The target is an archaeal NUDIX hydrolase, or possibly one domain of it.

Target sequence: MEKIVIVNEKDKIINSKERGTLSGPDIYRVSALWLENEKGEVLLGKRVKTKHKNPGLWGPAVEGTVDSNETYEENIKRETKEELGLENLEIKKLKKQRVTDPYNHFTQWFFAKMDDENFKIQKEEVERIKWFSKEELNSLVKEDSPELIKSLKDFIKNDFN

Starting minibinder sequence: MTEAEIIEERMASAEDYHDMLAEVIDNPEEYGFSAEEVAIRKEQYAAVGQYLVRLNARLAALQ

Here is the predicted structure of the unmutated complex.
Amino acid sequence: MEKIVIVNEKDKIINSKERGTLSGPDIYRVSALWLENEKGEVLLGKRVKTKHKNPGLWGPAVEGTVDSNETYEENIKRETKEELGLENLEIKKLKKQRVTDPYNHFTQWFFAKMDDENFKIQKEEVERIKWFSKEELNSLVKEDSPELIKSLKDFIKNDFN
Amino acid sequence: MTEAEIIEERMASAEDYHDMLAEVIDNPEEYGFSAEEVAIRKEQYAAVGQYLVRLNARLAALQ
Repeated sequence: MEKIVIVNEKDKIINSKERGTLSGPDIYRVSALWLENEKGEVLLGKRVKTKHKNPGLWGPAVEGTVDSNETYEENIKRETKEELGLENLEIKKLKKQRVTDPYNHFTQWFFAKMDDENFKIQKEEVERIKWFSKEELNSLVKEDSPELIKSLKDFIKNDFN
Repeated sequence: MTEAEIIEERMASAEDYHDMLAEVIDNPEEYGFSAEEVAIRKEQYAAVGQYLVRLNARLAALQ
């Protein structure tokens, strides 16, 4: 069973724990990818209904919990290959987000751009992917759609323009 | 698409999600969800219901 990184409120490593053994105060790390095409559309993924966290919701196309033996950047590269089948993507670090509801973690956001539509999605975890225009995303956030992950809506409100 | 058609599509999508939440809430053993996880789904179920009410009110205002 893989161990994940546990951090304090300053995002400093203080422990590692096996996935599924976290207690309420434990803070973990997540990497997320904001992927755009040349039209400025954003790739989102719909989570399968059997997921324990955020089942059936739209979230970033790539998202993963950071293992104890990797950095945020190493995690997002590995998860991008596993979840979309993409390698050698030019990534850029964006802002770090503190998430406290309904889960307790930091999310390091990353940005990449590409027009390749030859994705290989991990169907055991992702029901489907879709390009959303920024206008559509802003509209869904403004109406507080319950079908978007809360941390994604918060990221769009505070950092997306 | 018209504004009404967009709202109708969003209502249909939210209704499907609402139905999925109801199934999970009623059958948590089939999915292996804990009591805490089911509680989160119940809160989300209520939120989706409120969203559908808001969308229906917007649709009615366009008619």

All structures and binding effects described here were predicted by computation, and none was measured.

## Design 1: Y51N

Tyr51, in the binder's second helix, hydrogen-bonded to the target's Glu143 and lay against Glu143, Ser145 and Pro146. Replacing it with asparagine sharply reduced predicted binding. The binder could no longer be placed with confidence, perhaps because the short amide could not cover the surface that the ring had.

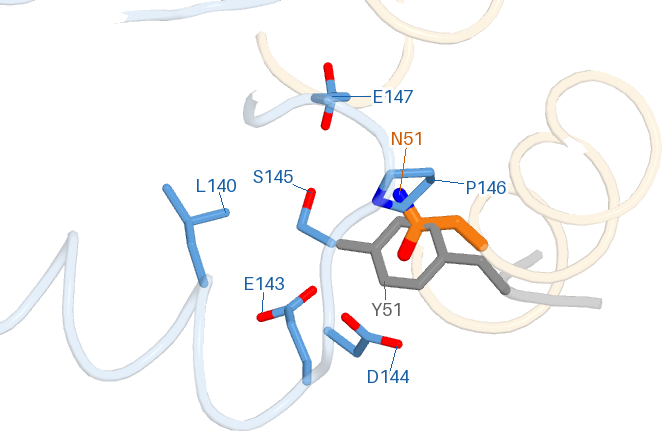
Y51N beside target Glu143, Ser145 and Pro146, with the old side chain in gray, the new one in orange and target residues in blue. These views use one predicted model apiece and draw its polar contacts as dashes; the text follows the consensus of the predictions, so the two can differ.

## Design 2: R54Y

One turn along, the binder's Arg54 hydrogen-bonded to the backbone of target Glu143. The mutation to tyrosine was predicted to be very harmful, and no reliable model of the complex emerged. A rigid, neutral ring was probably a poor substitute for a flexible, positive side chain beside this acidic residue.

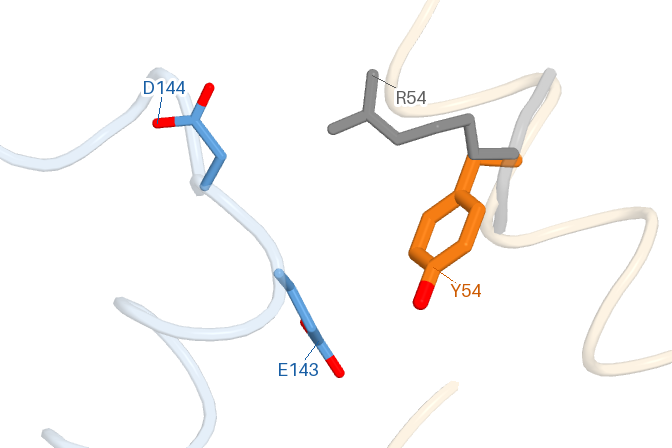
R54Y with target Glu143 and Asp144.

## Design 3: Y31S

Tyr31, in the loop between the binder's helices, rested on target Lys49 and Thr50. With serine there, predicted binding was greatly reduced. Ser31 made no lasting contact, and the binder's Tyr17 also stopped packing against target Glu147. Serine kept a hydroxyl but apparently lacked the reach and breadth of the ring.

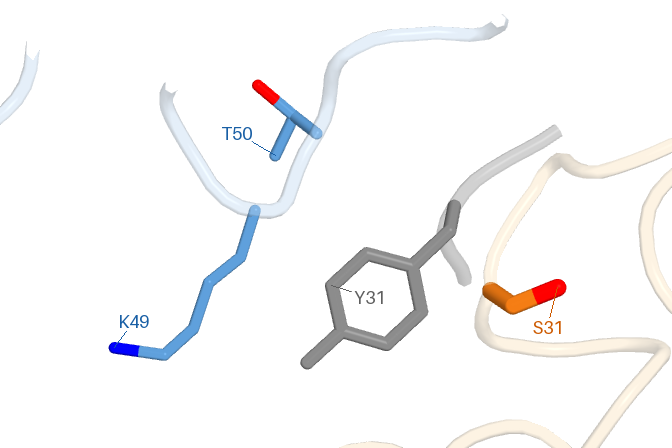
Y31S with target Lys49 and Thr50.

## Design 4: Y31E

Glutamate was next to replace the ring that lay on target Lys49 and Thr50. This mutation was predicted to be harmful, though less so than serine. Glu31 only grazed Thr50 and formed no salt bridge with Lys49, while binder Tyr17 gained a hydrogen bond to the backbone of target Pro55. Both substitutions suggested that this position depended on a broad packing surface.

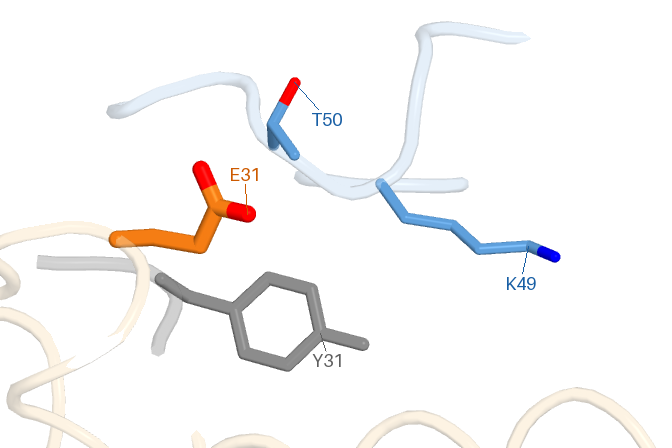
Y31E with target Lys49 and Thr50.

## Design 5: Y51F

Phenylalanine removed only the hydroxyl of binder Tyr51, its hydrogen-bonding link to target Glu143. Predicted binding was reduced, but less severely than with asparagine. Phe51 still packed against Glu143, Ser145 and Pro146. The likely reading is that the ring did much of the work and the hydroxyl added to it.

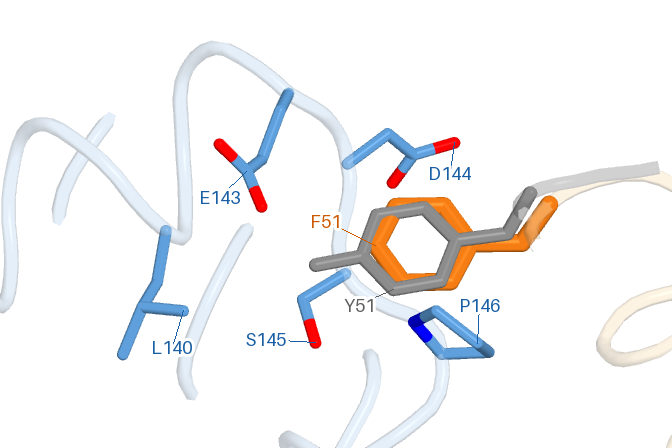
Y51F with target Glu143, Ser145 and Pro146.

## Design 6: S13H

Ser13, in the binder's first helix, hydrogen-bonded to target Glu147. Histidine in its place was predicted to be highly harmful. His13 hardly reached Glu147, and that glutamate also lost its backbone hydrogen bond from binder Ala14 and its packing with Tyr17. The larger side chain may have disturbed a close fit shared by these neighbors.

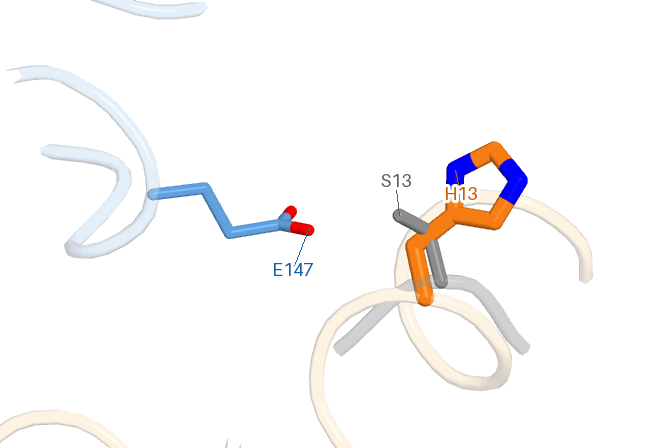
S13H with target Glu147.

## Design 7: M20L

The first helix's Met20, which packed against target Lys49, became leucine. The result was a large reduction in predicted binding. Leu20 still touched Lys49, but the bond between the binder's Ala14 backbone and target Glu147 disappeared. A branched side chain may have seated the helix differently from flexible methionine.

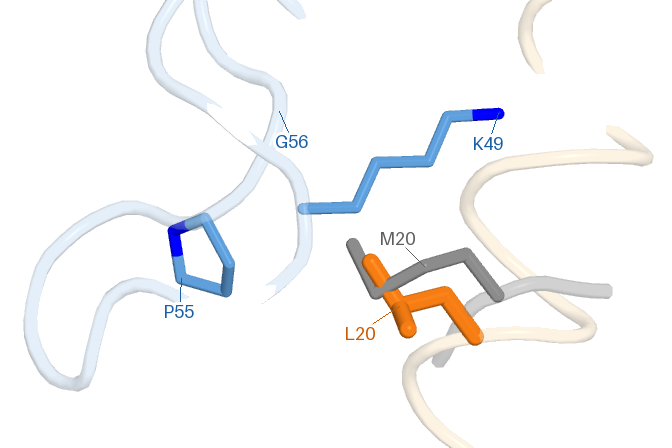
M20L with target Lys49, Pro55 and Gly56.

## Design 8: A14P

Binder Ala14 used its backbone to hydrogen-bond to target Glu147. Proline here greatly reduced predicted binding and left the binder's position uncertain. Proline has no backbone NH to offer a carboxylate and tends to distort helices, and either could explain the loss.

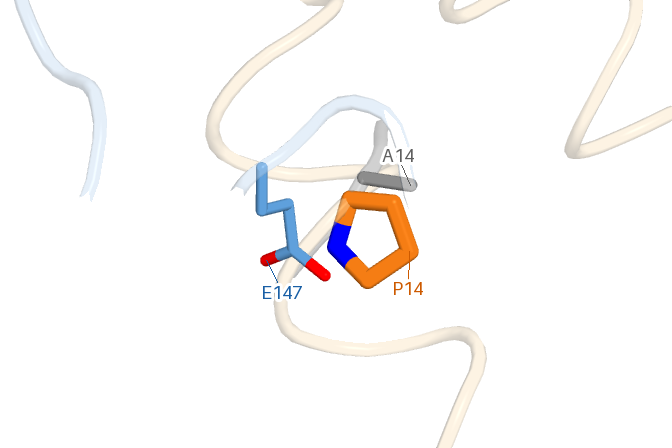
A14P with target Glu147.

## Design 9: V48T

Val48, in the binder's second helix, sat against target Pro146. Swapping it for threonine, which has a similar shape but carries a hydroxyl, improved predicted binding. Thr48 kept the Pro146 contact, while hydrogen bonds from binder Arg41 and Gln44 to the backbones of target Lys51 and Pro146, respectively, were lost. These contacts did not explain the gain. This design became the parent.

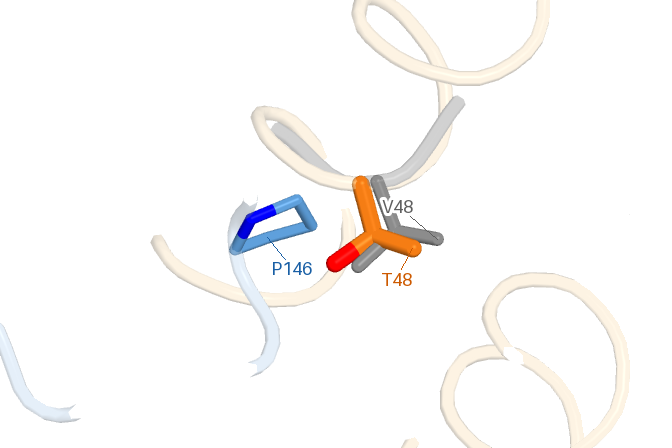
V48T with target Pro146.

## Design 10: A14V

Valine was tried at binder Ala14, the backbone partner of target Glu147. It was predicted to be very harmful. Val14 packed against Glu147, but the hydrogen bond was gone. The binder's Arg10, Tyr17 and Tyr31 each lost some packing, although Tyr17 and Arg41 gained bonds to the target backbone. As with proline, a bulkier residue probably kept the glutamate from the binder's backbone.

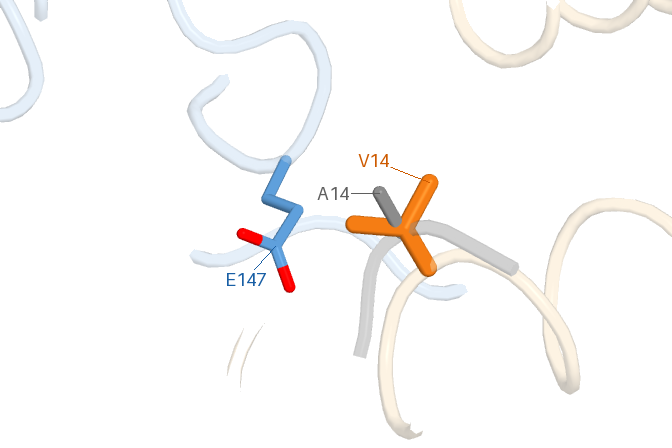
A14V with target Glu147.

## Design 11: V24L

Val24, in the binder's first helix, had no consistent contact with the target. Predicted binding was improved when it became leucine. Leu24 reached target Pro55, and binder Met20 now also touched Gly56, while binder Phe33 came away from Thr50 and Lys51. The longer hydrophobic side chain probably filled a gap beside the proline ring. The new parent carried V24L and V48T.

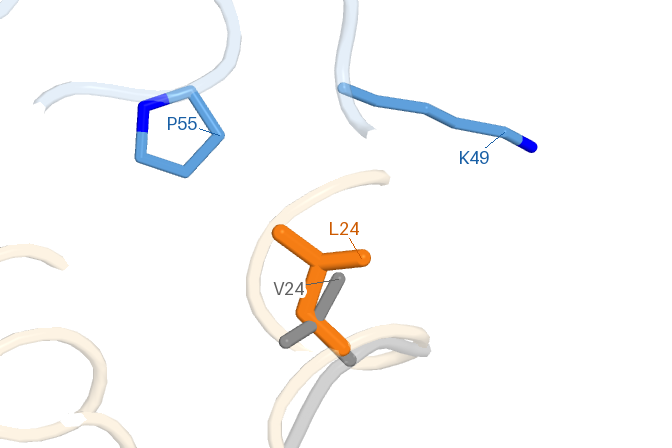
V24L with target Lys49 and Pro55.

## Design 12: R10W

Arg10, in the binder's first helix, formed a salt bridge with target Glu143, hydrogen-bonded to Ser139, and packed against Leu140 and Glu143. Tryptophan here left predicted binding much reduced. Trp10 lay against the same residues without the polar bonds, and binder Tyr51 lost its own bond to Glu143. Covering this target helix seemed no substitute for pairing with its charge.

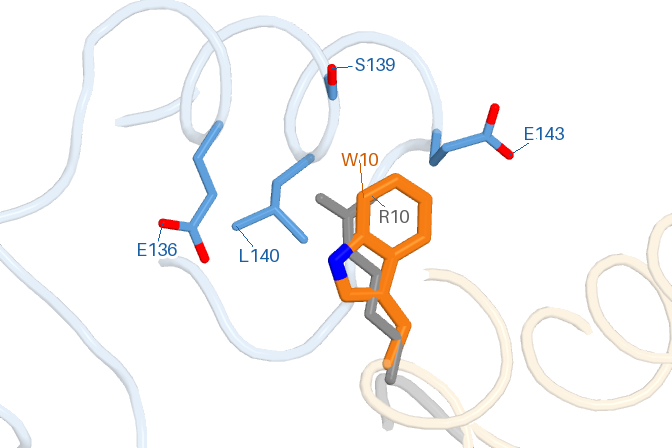
R10W with target Ser139, Leu140 and Glu143.

## Design 13: M20Y

Binder Met20, now touching both target Lys49 and Gly56, was changed to tyrosine. The mutation was predicted to be strongly harmful. Tyr20 hydrogen-bonded to the Lys49 backbone and packed on Lys49 and Pro55. However, binder Glu23 and Tyr31 lost their salt bridge and packing with Lys49, and Leu24 lost Pro55. The ring apparently displaced its neighbors, again suggesting that a slim, flexible chain fitted best.

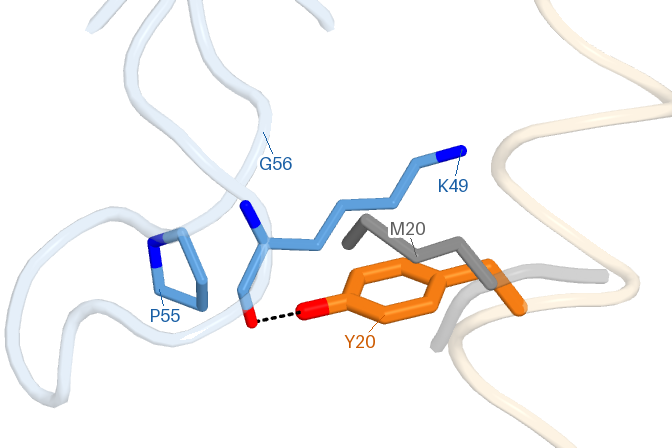
M20Y with target Lys49, Pro55 and Gly56.

## Design 14: R58Y

Near the end of the binder's second helix, Arg58 formed a salt bridge with target Glu143. With tyrosine there, predicted binding was essentially unchanged. Tyr58 had no persistent target contact, so the bridge seemed dispensable, perhaps because Arg10 already supplied a countercharge. The parent was kept.

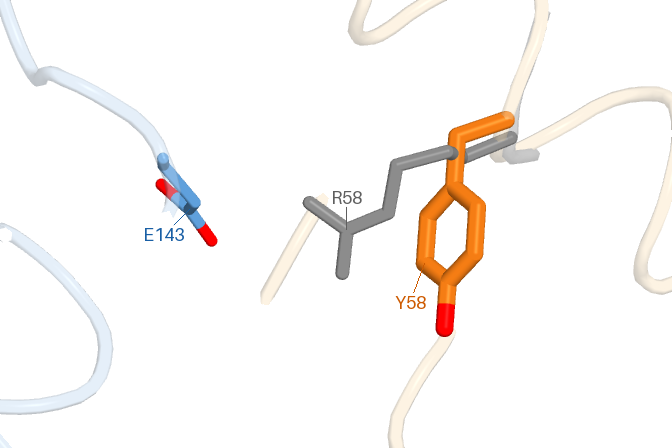
R58Y with target Glu143.

## Design 15: M20L and E37N

This design put leucine at binder Met20, beside target Lys49 and Gly56, and asparagine at Glu37, a second-helix residue that packed against and hydrogen-bonded to target His52. Together they reduced predicted binding. Leu20 kept only Lys49, and Asn37 bonded to the His52 backbone without the former packing. M20L had been predicted to be harmful in an earlier parent, but the separate effect of E37N remained unknown.

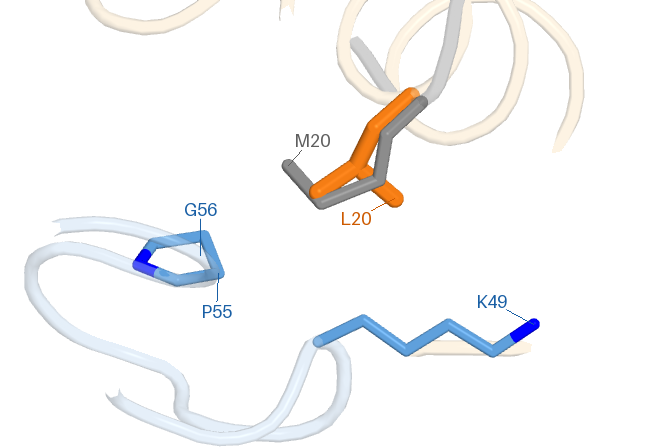
M20L with target Lys49, Pro55 and Gly56.

## Design 16: R10Q and R41S

Glutamine replaced binder Arg10, the partner of target Ser139, Leu140 and Glu143. Serine replaced Arg41, which reached from the second helix to target Pro55 and the His52 backbone. The pair was predicted to be very harmful.

Gln10 only brushed Leu140 and Glu147, Ser41 had no stable contact, and binder Tyr51 again lost its bond to Glu143. Binder Tyr31, Phe33 and Gln44 picked up contacts with His52, Pro55 and Pro146, respectively. Losing the charge at position 10 was a plausible cause, though either mutation could have contributed.

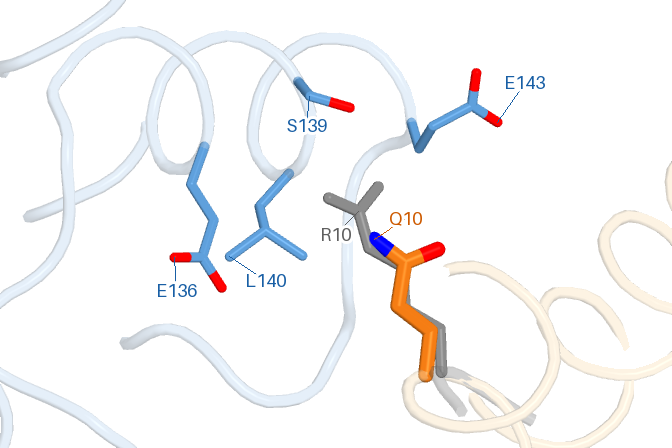
R10Q with target Ser139, Leu140 and Glu143.

## Design 17: E15K and R41L

Glu15, a first-helix binder residue with no regular target contact, became lysine. Arg41, which touched target Pro55 and bonded to the His52 backbone, became leucine. Predicted binding was improved.

Lys15 also stayed clear of the target, while Leu41 kept the Pro55 packing and gave up the hydrogen bond. The binder's Tyr31 backbone bonded to His52, and Gln44 regained the Pro146 backbone, though both bonds had also appeared in the previous design. Leucine may have suited the nonpolar proline, or Lys15 may have helped through overall charge; neither was tested alone. Both mutations were carried into the new parent.

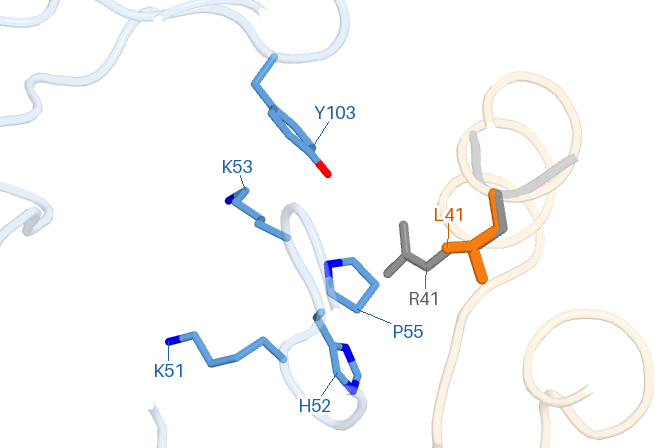
R41L with target Lys51, His52 and Pro55.

## Design 18: R10F and Q44S

Phenylalanine replaced binder Arg10, with its polar bonds to target Ser139 and Glu143. Serine replaced the second helix's Gln44, which bonded to the target's Pro146 backbone. This combination greatly reduced predicted binding.

Phe10 packed against Ser139, Leu140 and Glu143 without polar bonds, and Ser44 lost touch with the target. Binder Tyr51 gained packing with target Asp144 but lost its Glu143 bond, as it had whenever Arg10 was replaced. That pattern pointed toward position 10, although Q44S may have added to the harm.

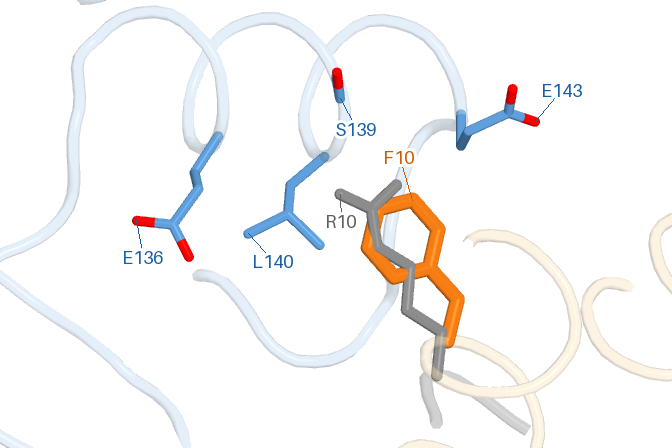
R10F with target Ser139, Leu140 and Glu143.

## What the predictions favor

Design 17, carrying E15K, V24L, R41L and V48T, was the best overall. Its predicted binding was greatly improved over the start, and its interface was modelled with confidence.

Final sequence: MTEAEIIEERMASAKDYHDMLAELIDNPEEYGFSAEEVAILKEQYAATGQYLVRLNARLAALQ

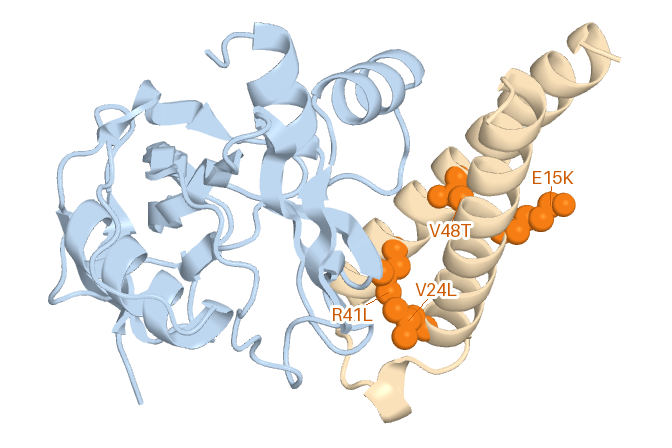
The whole final complex, with the target in pale blue, the binder in pale orange and the side chains that differ from the start as orange spheres.

Along the target's stretch from Ser139 to Glu147, the predictions favored precise polar contacts. Target Glu143 was best served by binder Arg10, Arg54 and Tyr51, with both the tyrosine's ring and its hydroxyl, whereas replacing Arg58 was predicted to be harmless. Target Glu147 called for small residues, Ser13 and Ala14, with the latter's backbone free to hydrogen-bond. Against target Pro146, threonine was preferred to valine at binder position 48.

Around the target's loop from Lys49 to Pro55, the predictions favored well-fitted packing: flexible methionine at binder position 20, tyrosine at 31, and leucine at 24 against Pro55. Leucine at 41 also met that proline, though its benefit was seen only together with Lys15.

The changes to avoid were neutral replacements for Arg10, tyrosine at 54, bulk at 13 or 14, leucine or tyrosine at 20, and short polar side chains in place of Tyr31 or Tyr51. A new contact was seldom favored when it came at the expense of its neighbors' contacts at these positions.